Antibody Fv variants against a DUF2442 domain-containing protein

The target is a DUF2442 domain-containing protein from Thermotogae: MSIGVKSIKSCKPYQLILEFSNGEERAIDLEGILNKGKFSELRDPKVFCSACISFDTIQWSNGLDICPEYLFDHSRPIAALR

The starting Fv, numbered sequentially along each chain: VH: QVQLQESGPGLVKPSETLSLTCTVSGFSVSENYWHWVRQAPGKGLEWLGVINQNGQTYYNTPFTSRLTISVDTSKNQFSLKLSSVTAADTAVYYCARQGLGYRIHWGQGTLVTVSS VL: EIVLTQSPDFQSVTPKEKVTITCRASQSEFLSPHWYQQKPDQSPKLLIKHESTLMSGIPSRFSGSGSGTDFTLTINSLEAEDAATYYCQQGLPRRRTFGQGTKLEIK

Computed backbone of the complex, before any changes:
């Protein structure tokens, strides 16, 4: 079974809390990618929080998406943040 | 053991629809990601499209008007239909499974020739 | 649309030498490519996922690196069995296009 994103639990620029297909909720900070080409458009909070679930991952209003395995590997479990 | 096997006609006439089926054993087609990739003789790999575990599809830009990928869960198969073919569509067609940890399982590939 | 351009298209190489293959993206829209090896009459084989993660069973002489739009596959001490065509691939869920390929042959 591949890892996928099932839902977006919260959005605060530039952090998302995501629910993954394995049942985990994980936090990811995306500020580090905002210097990379078209990802700079996500600096606008309206664009950043336009994220929605599409094709088992997140997609923004400008058409960008990210591999869900990348999101999982660069996120941290919520339980570990307690 | 995961096995993927492409099947379908090896010869298709121009303007007709190329139709291939990938038969899967070892995993359910209703899970993971399923790809079609082709390679014209002597040329590089060309990704055609993908179907995910929810039945959603995405196609490489040049193929969006001609390509359909679908799943038949009762036969544990997924398939490719490419309409309005020309000689440029002559290639070896591969089906592939993208699983957990990005493990890729490939079919053997099947040559389809588009000729009169 | 992102185009991946590999360099070189072809290289004749000597065993035990270091080989470097580059992959340049036309835009920094994806974060990490995959690298595949394909030998004649065989299905492709995934070597490296997500820029630098070596797949299980792949010899440690293979490595990947890069950032932004420029990515590199390196073979540190070439073996005769490494003669093959190498492809980089976009690692995005909807954009899985390949570079045009780099063919390595043994001198």
């Amino acid at each position: 079974m591949s890892i996928g994103v099932k839902s977006i639990k919260s959005c605060k620029p530039y952090q998302l809390i995501l629910e993954f297909s394995n049942g985990e909720e994980r936090a990811i900070d995306l500020e580090g990618i905002l210097n990379k080409g078209k990802f700079s458009e996500l600096r606008d909070p309206k664009v950043f929080c336009s994220a929605c679930i599409s094709f088992d991952t997140i997609q923004w209003s400008n058409g960008l998406d990210i591999c869900p395995e990348y999101l999982f590997d660069h996120s941290r479990p919520i339980a570990a943040l307690r | 053991q995961v096995q993927l096997q492409e099947s379908g006609p090896g010869l298709v006439k121009p303007s007709e629809t190329l139709s291939l089926t990938c038969t899967v054993s070892g995993f359910s087609v209703s899970e993971n990601y399923w790809h079609w990739v082709r390679q014209a003789p002597g040329k590089g790999l060309e990704w055609l499209g993908v179907i995910n575990q929810n039945g959603q599809t995405y196609y490489n830009t040049p193929f969006t008007s001609r390509l359909t990928i679908s799943v038949d869960t009762s036969k544990n198969q997924f398939s490719l239909k490419l309409s309005s073919v020309t000689a440029a569509d002559t290639a070896v067609y591969y089906c592939a499974r993208q699983g957990l940890g990005y493990r890729i399982h490939w079919g053997q590939g099947t040559l389809v020739t588009v000729s009169s | 649309e992102i185009v991946l351009t590999q360099s070189p298209d072809f290289q004749s190489v000597t065993p035990k030498e270091k080989v470097t293959i580059t992959c340049r993206a036309s835009q920094s829209e994806f974060l990490s490519p995959h690298w595949y090896q394909q030998k004649p009459d065989q299905s492709p084989k995934l070597l490296i996922k997500h820029e630098s993660t070596l797949m299980s069973g792949i010899p440690s002489r293979f490595s990947g690196s890069g950032s932004g739009t420029d990515f590199t596959l390196t073979i540190n001490s070439l073996e005769a069995e490494d003669a093959a065509t190498y492809y980089c691939q976009q690692g995005l869920p909807r954009r899985r296009t390949f570079g045009q390929g780099t063919k390595l042959e043994i001198k």

All structures and outcomes here come from computation rather than experiment.

Trial 1. The predicted outcome of light-chain G91->L with R94->H is a loss of binding. G91 only grazes target C67, whereas R94 hydrogen-bonds to target S54, lies against F55 and forms a salt bridge with D65. The variant cannot be placed reliably on the target, so lost arginine contacts and crowding by leucine both remain conjectures.

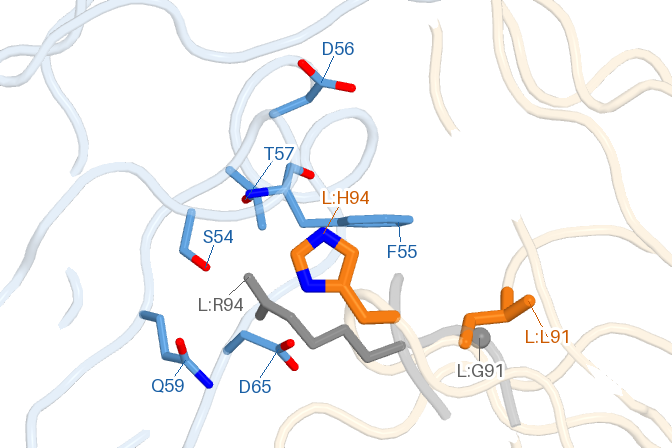
Light-chain G91->L and R94->H overlaid on the parent's pose near target S54, F55 and D65, with old side chains gray, new ones orange and target residues blue. Here and below, any dashes link polar atoms that lie close in one sampled model; the description keeps to bonds found in a majority of the models.

Trial 2. Light-chain K49->E presumably makes the binder far inferior to the parent sequence. This framework lysine forms a salt bridge with target E69. The variant's binding mode is uncertain, but reversing the charge plausibly turns attraction into repulsion.

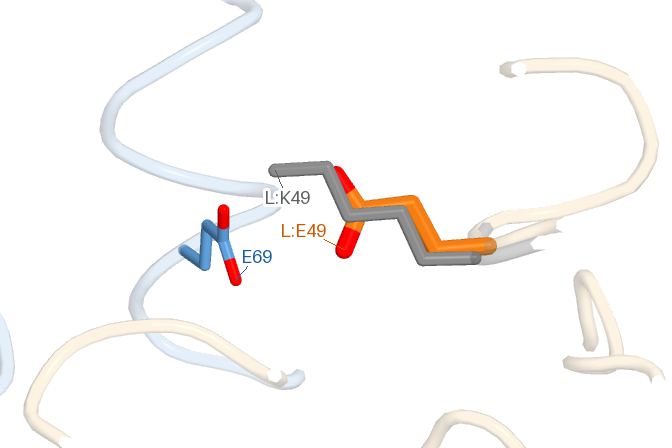
Light-chain K49->E overlaid on the parent's pose beside target E69.

Trial 3. The binder with light-chain E51->D should bind more avidly than the parent sequence, and the mutation is kept. E51 has no stable partner, while the shorter aspartate sits against target Y70 and H74 and hydrogen-bonds to H74. That fit, with new contacts elsewhere to target M1, K38 and C67, apparently outweighs the like charge of target D73 nearby.

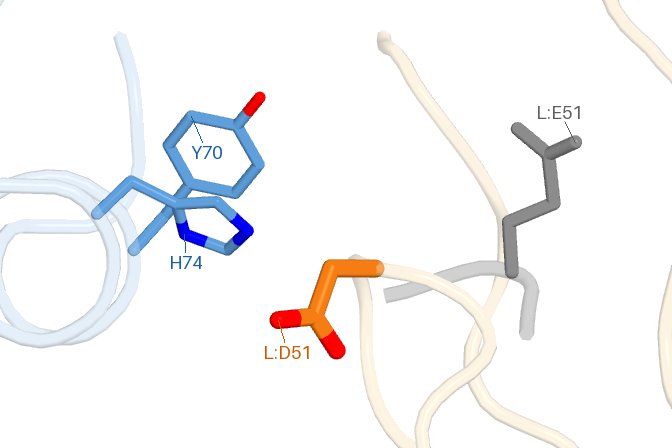
Light-chain E51->D beside target Y70 and H74, with the old binder overlaid on the new pose.

Trial 4. Next to the parent sequence, the heavy-chain Q53->L variant is predicted to bind far better, and it becomes the new parent. Glutamine only brushes target S2 and D56; leucine rests against D56 and hydrogen-bonds to it through the backbone. Since that bond needs no polar side chain, leucine may help by seating CDR-H2 more snugly.

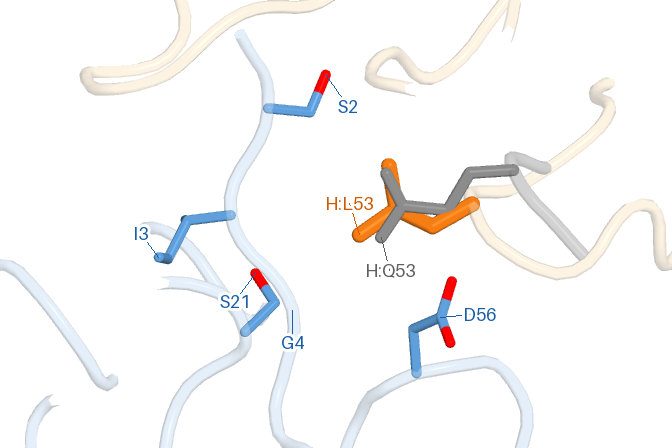
Heavy-chain Q53->L with target S2, I3, G4, S21 and D56.

Trial 5. Heavy-chain G101->Y with light-chain F30->V gives a computed loss of binding. The tyrosine reaches target F72, and valine, like the phenylalanine before it, only skims target F39. However, light-chain L31 loses target K36, and light-chain D51 loses Y70. Disturbing these neighbours may cost more than the new contacts repay, though neither mutation can be singled out.

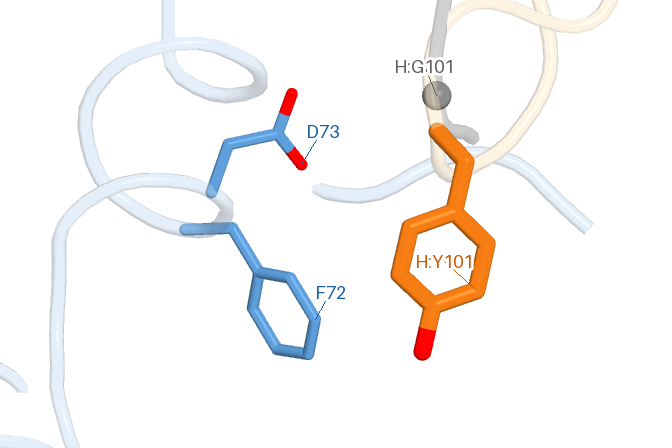
Heavy-chain G101->Y beside target F72 and D73.

Trial 6. For binding, light-chain L31->P is expected to be inferior to the parent sequence. Leucine nestles among target I33, K36, F39 and Y70, whereas proline meets only I66 and Y70. Light-chain F30 takes over the vacated contacts, but light-chain S28 and E29 lose contacts with target K38, suggesting that the short, rigid proline rearranges CDR-L1.

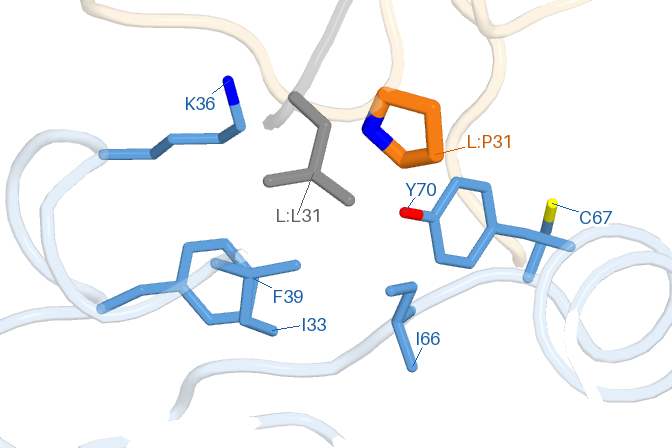
Light-chain L31->P among target I33, K36, F39, I66 and Y70.

Trial 7. With light-chain P93->A, the Fv should bind less avidly than the parent sequence. The proline ring fits against target T57, D65, I66 and C67. Alanine retains only D65, and a new hydrogen bond from its backbone to that residue seems insufficient to replace the lost packing.

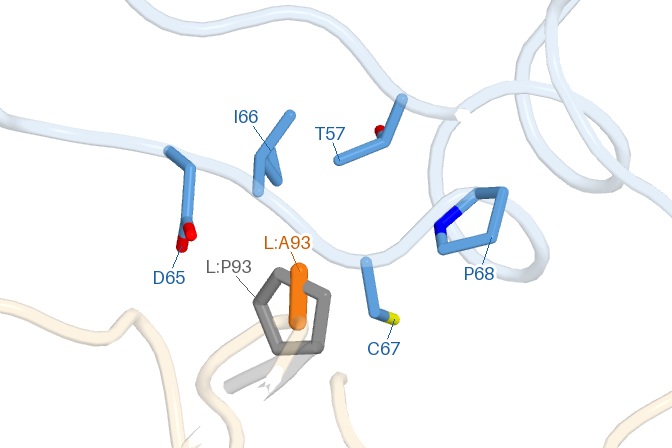
Light-chain P93->A with target T57, D65, I66 and C67.

Trial 8. Compared with the parent sequence, heavy-chain N52->Q with light-chain R94->K is modelled to bind far worse. Glutamine keeps target F55 but loses the packing and hydrogen bond to D56, and heavy-chain L53 and N54 lose D56 contacts too. Lysine keeps target S54 and F55 and adds a hydrogen bond to Q59, but lacks the D65 salt bridge. Both mutations look conservative, yet either could spoil a precise polar geometry.

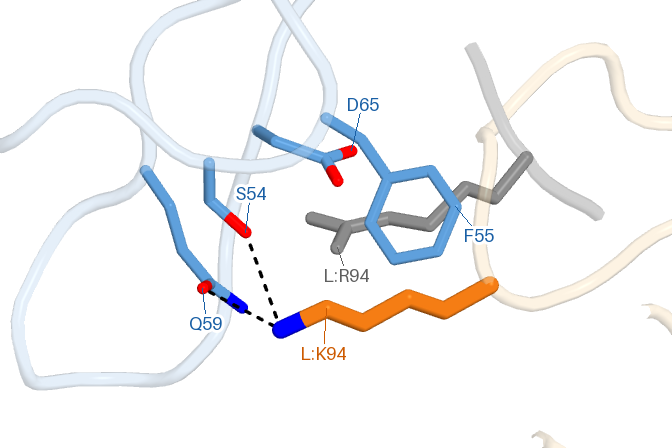
Light-chain R94->K with target S54, F55, Q59 and D65.

Trial 9. The predicted outcome of heavy-chain Y58->S with light-chain E29->D is a gain in binding, and both are carried forward. Serine still contacts target F55, while aspartate keeps target L64 but gives up the salt bridge to K38. These local changes do not explain the gain. It may arise elsewhere, as heavy-chain Y33 now lies against target I3 and hydrogen-bonds to its backbone.

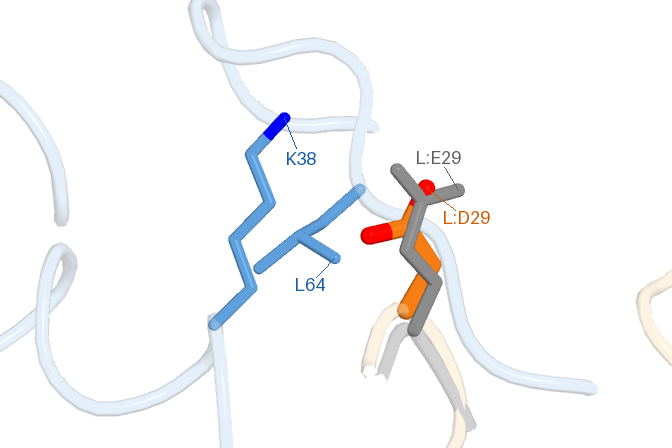
Light-chain E29->D beside target K38 and L64.

Trial 10. Light-chain F30->N with D51->R presumably leaves binding far inferior to that of the parent sequence. Position 30 loses only a glancing contact with target F39. Arginine, however, abandons target Y70 and H74 and brings its positive charge close to K36, while heavy-chain Y33 loses target I3 and P68. The arginine is the likelier cause, although the pair does not isolate it.

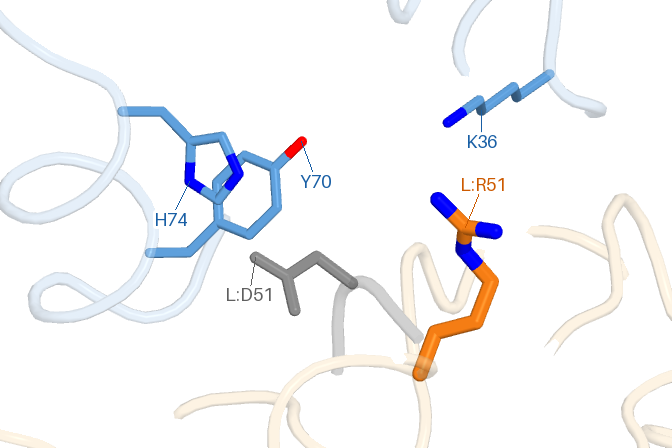
Light-chain D51->R with target K36, Y70 and H74.

Trial 11. The binder with heavy-chain Y102->L and light-chain P93->F should bind less avidly than the parent sequence. Leucine preserves the contact with target E69. Phenylalanine keeps target T57 and C67 but trades packing against D65 and I66 for F55 and P68, while heavy-chain Y33 loses P68. The larger ring may compete for space, though either mutation could be responsible.

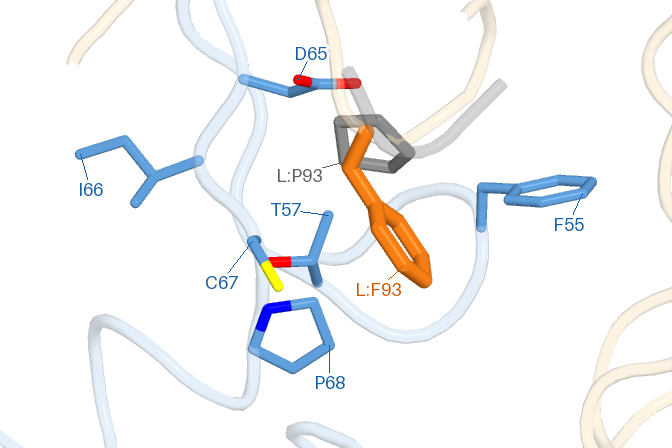
Light-chain P93->F among target F55, T57, D65, I66, C67 and P68.

Trial 12. Next to the parent sequence, heavy-chain Y102->L alone is predicted to bind worse. Both side chains touch target E69, but heavy-chain Y33 loses target I3 and light-chain H50 loses C67. The tyrosine therefore seems to act indirectly, perhaps by bracing neighbouring loops.

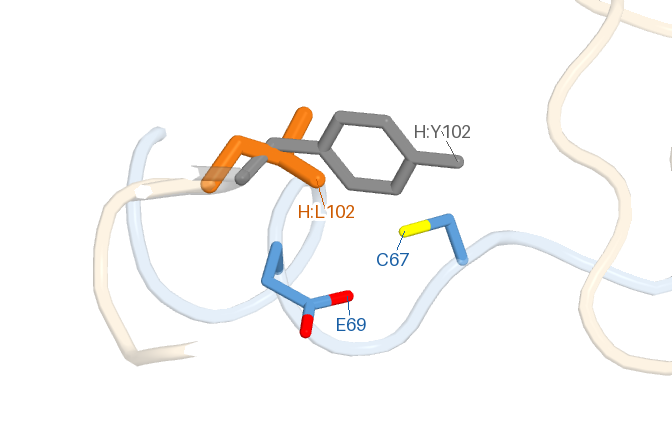
Heavy-chain Y102->L beside target C67 and E69.

Trial 13. Heavy-chain N32->M with light-chain D29->S results in a computed loss of binding. Methionine exchanges the hydrogen bond to target S2 for packing against M1 and S2, and serine scarcely reaches target L64, where aspartate rests. Heavy-chain Y33 again loses target I3 and P68. Looser contact at either site could account for the result.

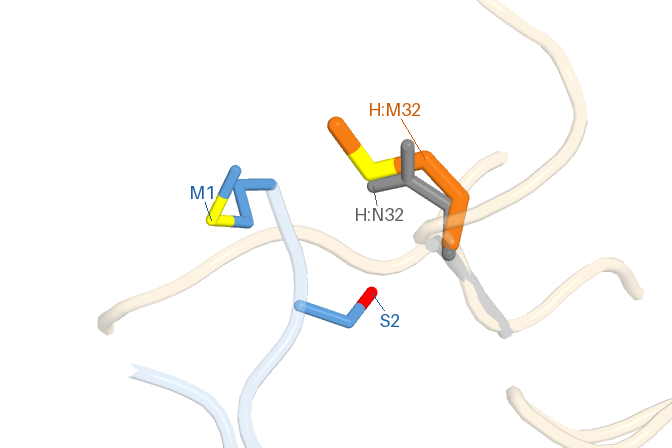
Heavy-chain N32->M beside target M1 and S2.

Trial 14. In terms of binding, heavy-chain N32->F presumably puts the Fv on par with the parent sequence, which is retained. The hydrogen bond to target S2 disappears and the ring leans on target M1, so nonpolar contact may roughly compensate.

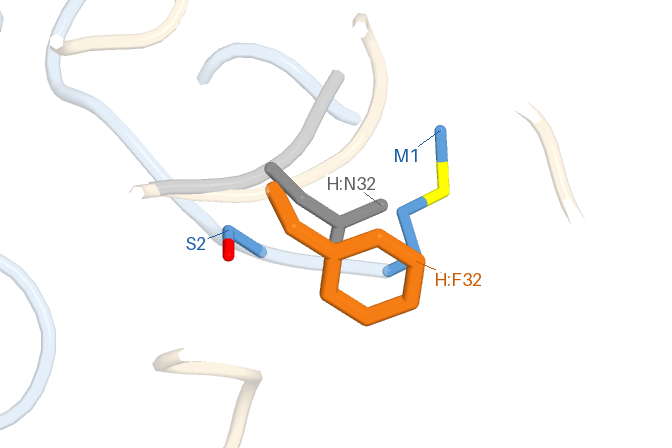
Heavy-chain N32->F beside target M1 and S2.

Trial 15. With light-chain H50->Y, the binder should bind about as avidly as the parent sequence, and histidine stays. Both rings lie against target C67, E69 and Y70. Tyrosine adds hydrogen bonds to target D73 and the backbone of E69 and Y70, but light-chain D51 loses its packing against H74. That loss, or the cost of stripping water from polar groups, may cancel the benefit.

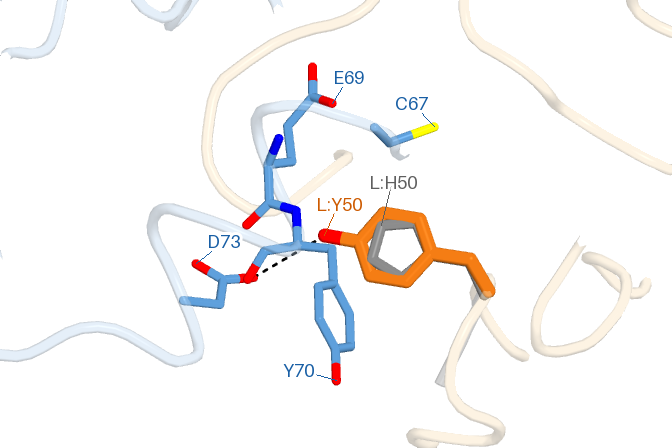
Light-chain H50->Y with target C67, E69, Y70 and D73.

Trial 16. Relative to the parent sequence, the heavy-chain Q56->G variant is expected to bind about equally well, and it is not adopted. Removing the side chain leaves only a faint contact with target F55, suggesting that this glutamine contributes little.

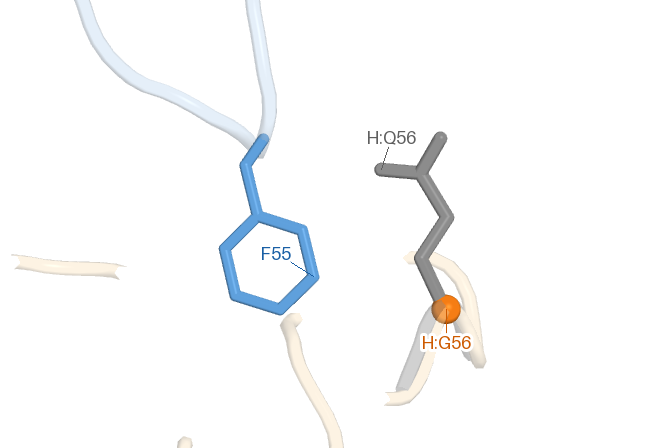
Heavy-chain Q56->G beside target F55.

Trial 17. The modelled outcome of light-chain D29->Y with R94->K is a loss of binding. Tyrosine keeps target L64 and adds K38, while lysine stays against target F55 but loses the packing and hydrogen bond to S54. Heavy-chain hydrogen bonds to target M1 and S2 are also lost. Arginine's broader guanidinium group may suit this site better, but its effect is not separated from the tyrosine's.

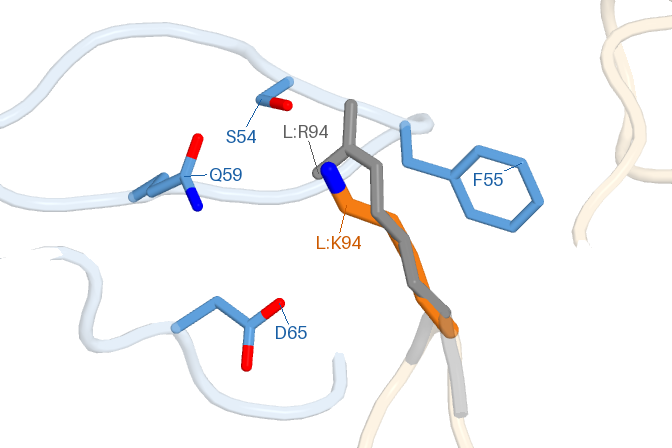
Light-chain R94->K with target S54, F55, Q59 and D65.

The best design of the series comes from trial 9 and is predicted to bind far better than the start, with a confidently modelled interface. It carries heavy-chain Q53->L and Y58->S, and light-chain E29->D and E51->D: VH: QVQLQESGPGLVKPSETLSLTCTVSGFSVSENYWHWVRQAPGKGLEWLGVINLNGQTSYNTPFTSRLTISVDTSKNQFSLKLSSVTAADTAVYYCARQGLGYRIHWGQGTLVTVSS VL: EIVLTQSPDFQSVTPKEKVTITCRASQSDFLSPHWYQQKPDQSPKLLIKHDSTLMSGIPSRFSGSGSGTDFTLTINSLEAEDAATYYCQQGLPRRRTFGQGTKLEIK

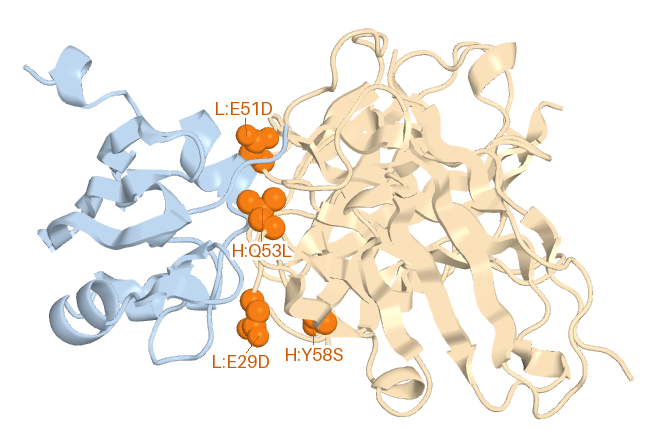
The final complex, with the target pale blue, the binder pale orange and side chains that differ from the start as orange spheres.

On the heavy chain, the predictions favor leucine at 53, flanked by N52 and N54, all engaging target D56. They also favor tyrosine over leucine at 102. Heavy-chain Y33 spans target S2, I3, D56 and P68, and several poorer variants loosen it. There is more freedom at heavy-chain 32, which accepts phenylalanine, and at 56 and 58, where small side chains suffice beside target F55.

On the light chain, they favor a short aspartate at 51 against target Y70 and H74, leucine at 31 in the largely hydrophobic patch around target I33 and F39, and proline at 93 against target T57 and D65 to C67. Light-chain K49 supplies a positive charge near target E69 and D73, pairing with D73 in the final model. Arginine appears preferable at light-chain 94, although it is only ever replaced alongside another mutation. The predictions argue against reversing the charge at light-chain 49, and probably at 51, and against assuming that extra bulk or extra hydrogen bonds will help when neighbouring contacts are lost in exchange.